# Reshaping a minibinder against a bacterial DUF4268 protein

The target was a bacterial DUF4268 domain-containing protein.

Target sequence: MSAKQEPPKKGKSLAKLEPVDLRAYWEIEDRDFTPWLAQEENLNELARAIGLDSLELVGIEQAVGDFRADIVASDADDNVVVIENQLEQTDHEHLGKLITYASARKATIVVWISRDLGNEHRQALDWLNHMVRGEVGFFGLEIELWKIGDSDAAPKFNVVVQPTDFEFPTTRISSRSRSSAGKVDHP

Starting minibinder: DFKEELKKLIKKFIALARENIKDPETREELRELKADVEAFRKEIANSGDKVIKLLPAILYKQIKKILSQ

This is the structural model for those sequences.
Amino acid sequence: MSAKQEPPKKGKSLAKLEPVDLRAYWEIEDRDFTPWLAQEENLNELARAIGLDSLELVGIEQAVGDFRADIVASDADDNVVVIENQLEQTDHEHLGKLITYASARKATIVVWISRDLGNEHRQALDWLNHMVRGEVGFFGLEIELWKIGDSDAAPKFNVVVQPTDFEFPTTRISSRSRSSAGKVDHP
Amino acid sequence: DFKEELKKLIKKFIALARENIKDPETREELRELKADVEAFRKEIANSGDKVIKLLPAILYKQIKKILSQ
Repeated sequence: MSAKQEPPKKGKSLAKLEPVDLRAYWEIEDRDFTPWLAQEENLNELARAIGLDSLELVGIEQAVGDFRADIVASDADDNVVVIENQLEQTDHEHLGKLITYASARKATIVVWISRDLGNEHRQALDWLNHMVRGEVGFFGLEIELWKIGDSDAAPKFNVVVQPTDFEFPTTRISSRSRSSAGKVDHP
Repeated sequence: DFKEELKKLIKKFIALARENIKDPETREELRELKADVEAFRKEIANSGDKVIKLLPAILYKQIKKILSQ
């Protein structure tokens, strides 16, 4: 019996989560964070955070129409999921990219992962989710790193914006009825 | 009503950006949309709602960026 570990014992005090600077693990976003997220295990952690069964990588820095996204993935129903990473405070330029990604024929889920999703951008994503409900879903996430004592850092995806009563686009893609019935003129 | 007008502008942008944005007809429609967005921004200039001002500004900038390419 040589393995002494420091787990909490029954009736002992709880450990404290300690924040870890994202730059300690991901110094450069496109070199470090994006490839890390694209790994199967990490992409599926993201899937669980946003309520999808799974995500399968299509590619990094992939074309979406005439534009390029940090990560393109597909869900279990072959819906296109576009992921844009910004390991800093959100900005208007990236929000413009997200609106453009909503235009891709099969990009029905758009995910914005940041260190800090500003209040105006949260509200803007909420409005977008309302305006294009049933066509595209926008998720806003904050990524954090935490540790306990000398543990390795653990990533946590915090969903701070999601579609309000979002039905995942699988129904929409399989039926095509939404694309033909998407005109605004109906009473 | 400002929300409904903004919704129309956003949906039109999405529809046009799905087309071939190098196509001259599509680019002309994007120029028209840019003007419509600018007119809408003047309509809502005195609104206290930050999002009603933010989204059209971002949309305008994105259209301008596409047209500059």

All structures and binding effects here were computed, not measured, and may be mistaken.

## Helices 1 and 3 along the target's helical face

Round 1 made two changes in the binder's helix 1, L6→A and K11→Y. L6 had rested against the target's W127 and M131, while K11 had formed a salt bridge with its E135. Predicted binding was reduced. A6 reached only W127, and Y11 lay against M131 and V132, hydrogen-bonding to the M131 backbone. Either the smaller hydrophobic surface or the missing charge pair could have been responsible.

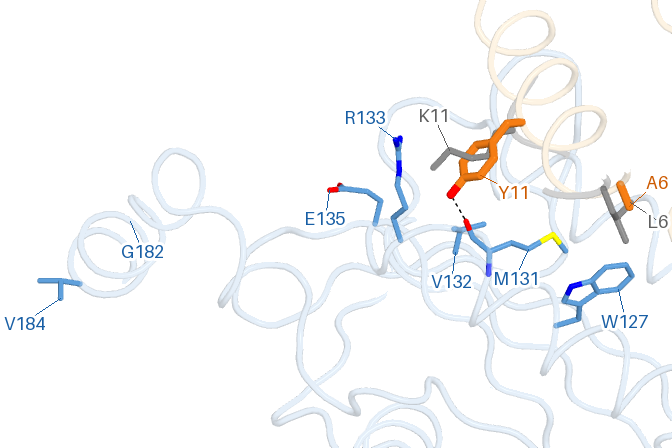
L6→A and K11→Y near the target's W127, M131, V132 and E135, with old side chains gray, new ones orange and target residues blue. Dashes in these pictures mark polar contacts in a single prediction; the text follows the consensus of the predictions, so the two can differ.

Round 2 paired K11→R, at that salt bridge, with L54→Q in helix 3, where leucine had leaned on the target's H92 and E120. Predicted affinity fell sharply. R11 kept the bridge and bonded to the M131 backbone, and Q54 touched H92 and hydrogen-bonded to E120. The binder's R18 also paired with E135, but its I14 and L55 lost contact with S103 and L128, respectively. The new polar bonds apparently did not repay the lost packing.

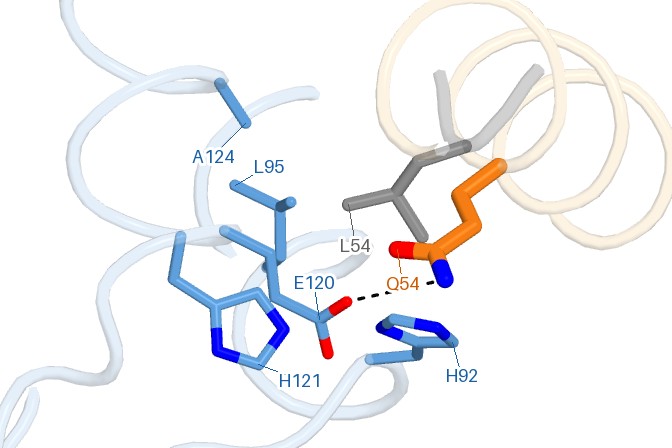
L54→Q beside the target's H92, L95, E120 and A124.

Round 3 tried K50→Q in helix 3, where the lysine had lain against the target's E120. Predicted binding improved, and this design became the template, the best so far and the base for further changes. Q50 had no consistent partner on the target, so the contacts did not explain the gain.

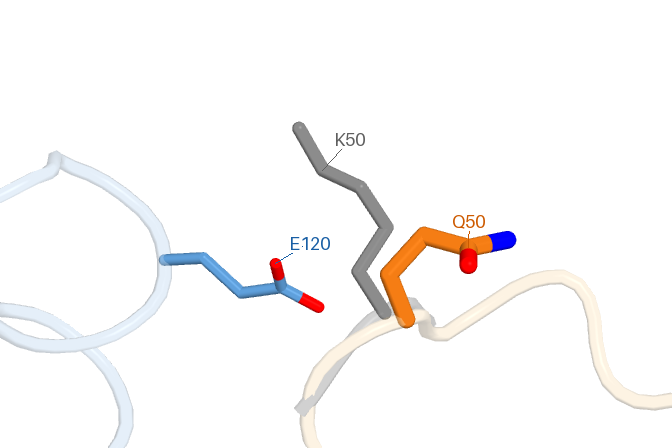
K50→Q near the target's E120.

In round 4, L54→T replaced the leucine that sat against the target's H92 and E120. The design was predicted to bind much worse. Threonine only grazed those residues, probably because its short, branched side chain could not span the gap that leucine had filled.

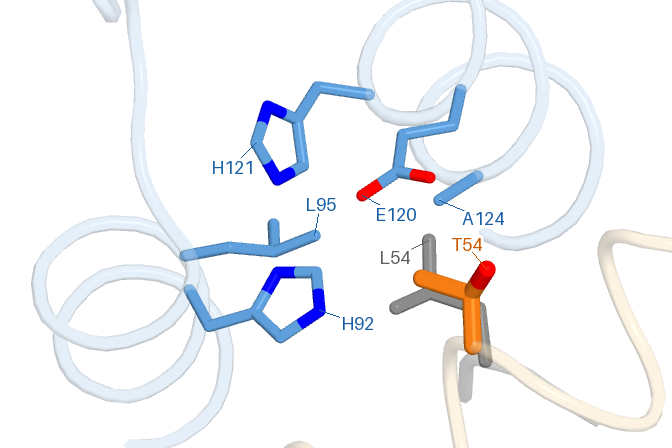
L54→T facing the target's H92, E120 and A124.

Round 5 introduced Q62→Y farther along helix 3. The glutamine had covered the target's G96 and hydrogen-bonded to T100. Predicted affinity decreased greatly. The design could not be placed reliably on the target, so its contacts were unknown. A rigid ring may have fitted poorly where a flexible polar side chain had approached the target's helix closely.

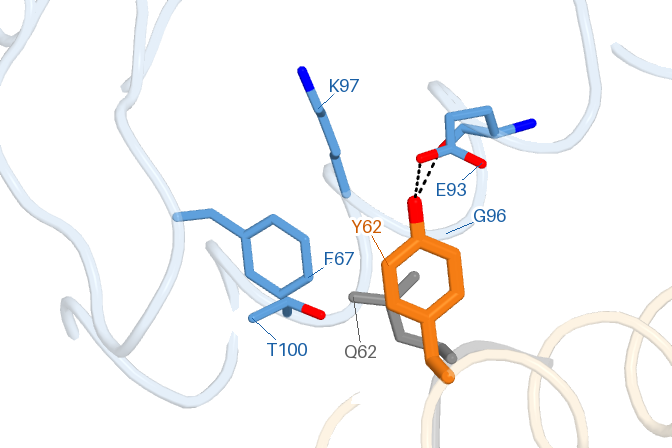
Q62→Y with the target's G96, K97 and T100.

Round 6 made the change I14→V in helix 1, where isoleucine had touched the target's A102 and S103. This was expected to be a far weaker binder. Valine, one carbon smaller, retained only S103, which suggested that the position needed more reach.

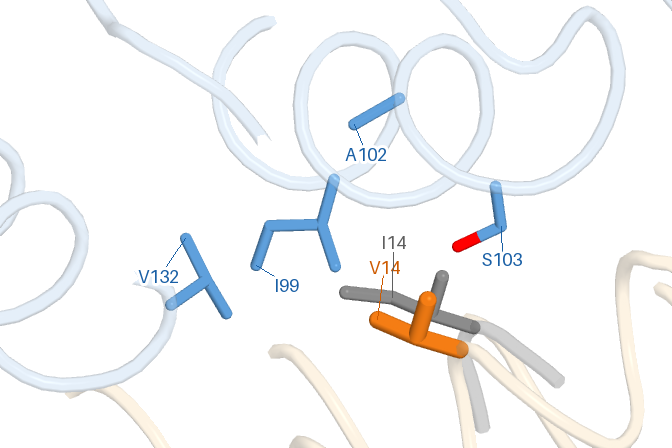
I14→V near the target's I99, A102, S103 and V132.

Round 7 tested L6→I, at the leucine lying against the target's W127 and M131. Predicted affinity fell. Isoleucine touched the same residues, and the binder's R18 even gained a hydrogen bond to the A102 backbone, so the contacts offered no clear cause. Isoleucine branches closer to the backbone and may have suited this helical site less well.

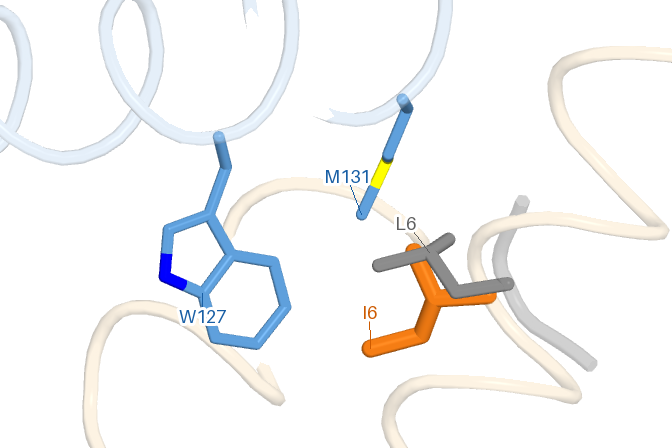
L6→I against the target's W127 and M131.

In round 8 came L55→F, in helix 3. The leucine had nestled among the target's A124, W127 and L128. Predicted binding was greatly reduced. F55 kept those neighbors and added I99, but helix 1 contacts shifted: the binder's K3 left W127, L6 left M131, and I10 traded L128 for W127. The ring seemed to gain room at its neighbors' expense.

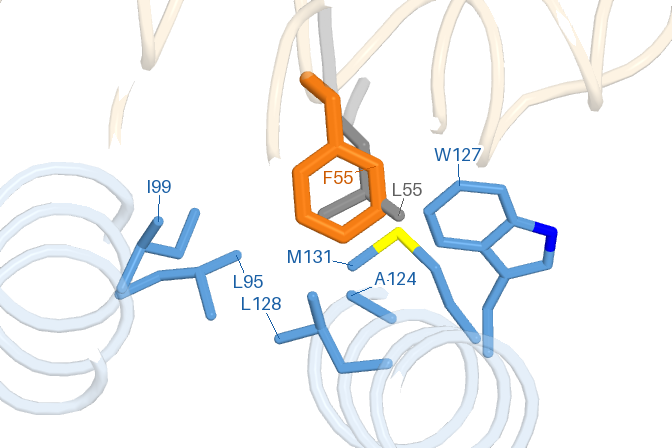
L55→F among the target's I99, A124, W127 and L128.

Round 9 combined D49→N, at a binder loop residue that had just brushed the target's W127, with L54→V, at the contact with H92 and E120. The pair was predicted to bind far worse. N49 remained marginal, while V54 touched E120 but lost H92. Given the threonine result, shortening position 54 was the likelier cause.

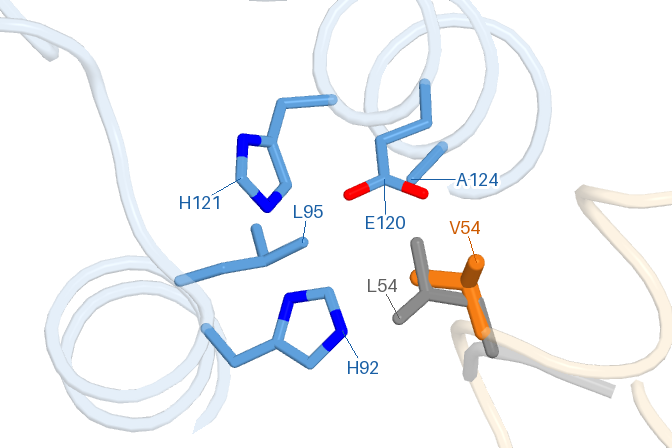
L54→V beside the target's H92, L95 and E120.

Round 10 brought together K3→N, early in helix 1, and Q62→E. K3 had lain along the target's W127, and Q62 had met G96 and bonded to T100. Predicted affinity rose, and both changes joined Q50 in the template. N3 hydrogen-bonded to W127 and touched M131, while E62 stayed over G96, without the T100 bond in this model. The binder's I10 gained W127 and V51 gained A124, whereas L6 lost M131 and I52 lost W127. The new hydrogen bond may have helped, but neither change was tested alone.

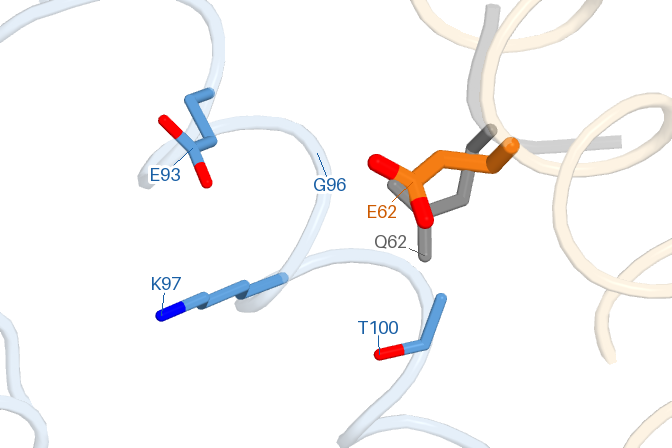
Q62→E near the target's G96, K97 and T100.

Round 11 changed helix 3 with Q50→M and L55→V. In the current template, Q50 had touched and hydrogen-bonded to the target's E120, and L55 had contacted A124, W127 and L128. Predicted affinity fell steeply. M50 met E120 without the bond, V55 kept only W127, and the binder's V51 lost A124. Valine probably underfilled this hydrophobic site, though the missing bond may also have mattered.

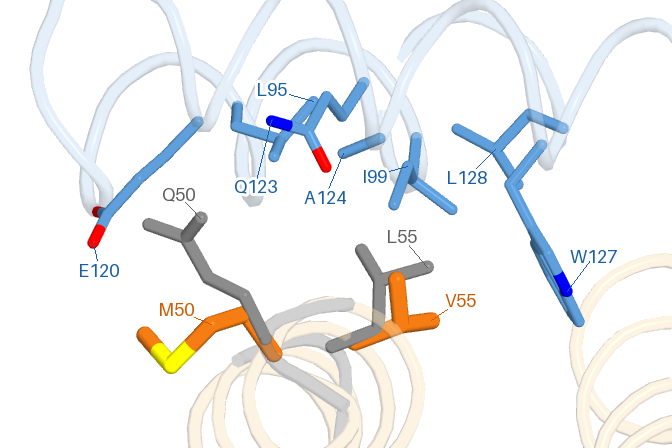
Q50→M and L55→V with the target's E120, A124, W127 and L128.

## Around the target's S103 and T100

Round 12 tried R18→H in the binder's helix 1. Arginine had rested on the target's S103 and hydrogen-bonded to the A102 backbone. The design was expected to be a weaker binder. H18 bonded to the S103 backbone instead, with less packing, so arginine's length or positive charge may have been useful here.

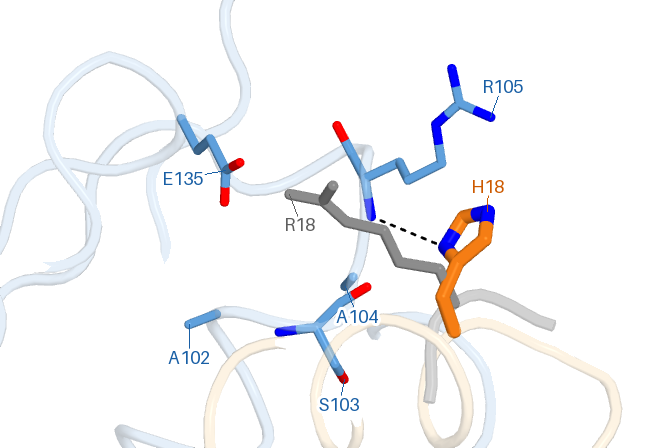
R18→H near the target's A102, S103 and A104.

Round 13 made the change I14→W. By then the isoleucine had been only skimming the target's A102, S103, V132 and E135. Predicted affinity increased, and W14 entered the template. Tryptophan settled against A102, S103, V132 and V136 and hydrogen-bonded to the I99 backbone. The binder's K7 and R18 also gained bonds to the backbones of M131 and S103, respectively. The indole appeared to fill a hollow while offering an NH to a carbonyl, consistent with the smaller valine's poor showing.

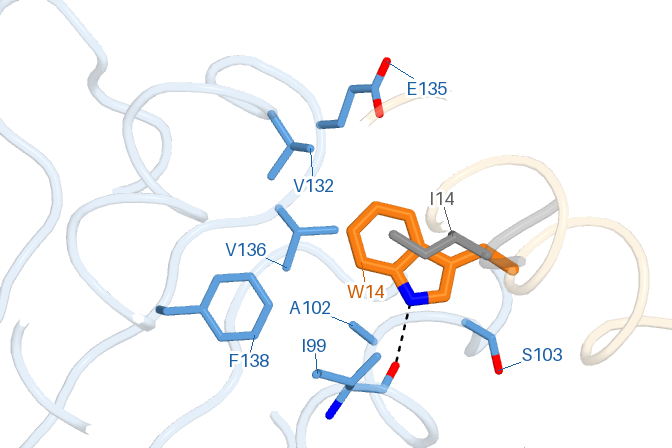
I14→W among the target's I99, A102, S103, V132 and V136.

Round 14 joined E19→K, in the loop after helix 1, with E62→I. E19 had been at the fringe of the target's D66, while E62 had covered G96 and, in this template, hydrogen-bonded to T100. Predicted binding was sharply reduced, and no dependable bound arrangement emerged. Isoleucine could not have made that bond, and the outcome echoed tyrosine's, but the charge reversal at 19 could also have contributed.

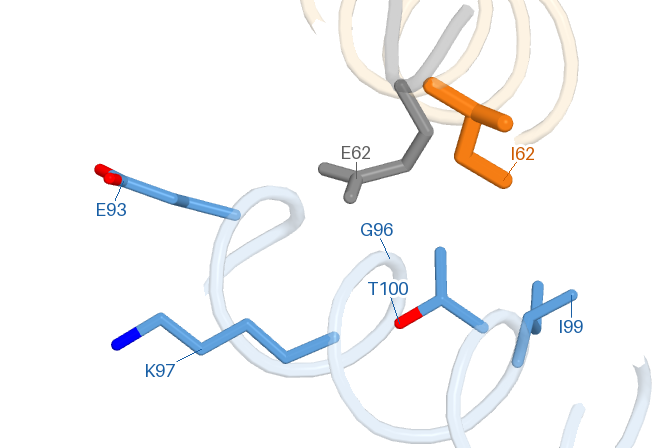
E62→I with the target's G96, K97 and T100.

## Helix 1 and its following loop

Round 15 tested I10→M with K11→R. I10 had leaned on the target's W127, and K11 had held the salt bridge to E135. The design was predicted to bind worse. M10 moved to M131, and R11 only grazed M131, with no bridge. Farther along, the binder's A17 lost the target's F67, and I21 lost its backbone hydrogen bond to D66. Helix 1 may have shifted, though the two changes could not be separated.

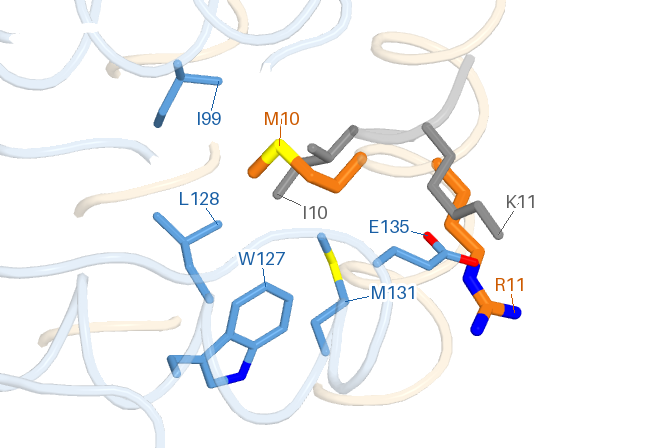
I10→M and K11→R near the target's W127, M131 and E135.

Round 16 introduced R18→Y and, in the adjoining loop, N20→Y. R18 had touched the target's S103 and bonded to its backbone, while N20 had only brushed D66. Predicted affinity decreased. Y18 lay against V64 and A104, and Y20 found no lasting partner. The binder's W14 gained a backbone bond to S103, its K65 met F67 and its Q69 met D66, but A17 left F67 and I21 left D66. The rearranged contacts apparently made up for less than was lost.

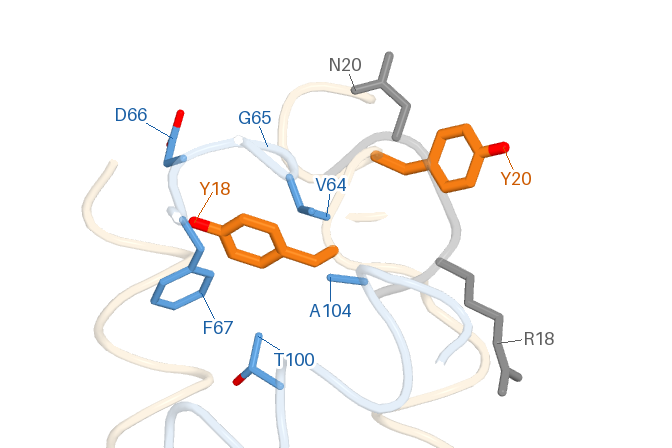
R18→Y and N20→Y near the target's V64, D66, F67 and A104, with the old binder laid onto the new pose.

## The whole interface

The best design overall came from round 13 and carried K3→N, I14→W, K50→Q and Q62→E. It was predicted to bind far better than the starting design, with a confidently modelled interface.

Final sequence: DFNEELKKLIKKFWALARENIKDPETREELRELKADVEAFRKEIANSGDQVIKLLPAILYKEIKKILSQ

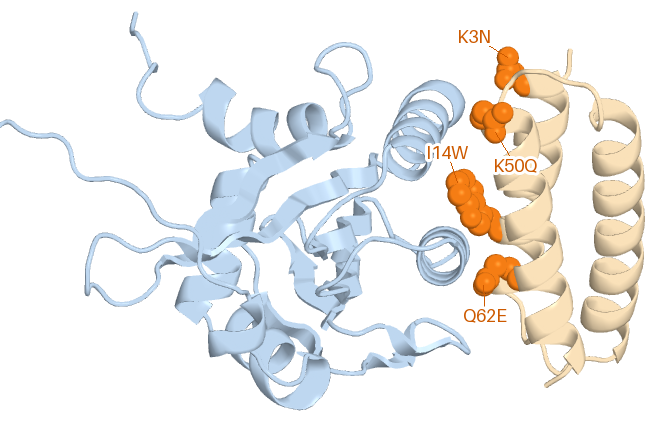
The final complex, with the target pale blue, the binder pale orange and the side chains that differ from the start as orange spheres.

The predictions favored a closely fitted hydrophobic core over the target's helices. The binder's L6, I10, V51 and L55 gathered around W127, L54 and I58 met H92, and F13 covered I99 and T100. Leucine was preferred at 6, 54 and 55, where every design with a smaller, larger, differently branched or polar replacement had lower predicted affinity. Added bulk paid at position 14, where tryptophan supplied both a broad surface and a hydrogen bond.

Around that core, the predictions favored polar side chains: lysine at 11 facing the target's E135, arginine at 18 by S103, and glutamine over lysine at 50. Asparagine at 3, bonded to W127, and glutamate at 62, by G96 and T100, were supported as a pair. The binder's A17, I21 and I66 completed the interface at the target's D66 and F67.

The predictions argued against shortening positions 14, 54 or 55, putting a ring at 55, or placing tyrosine and probably isoleucine at 62. New contacts alone did not ensure better predicted binding, particularly when they displaced the packing already there.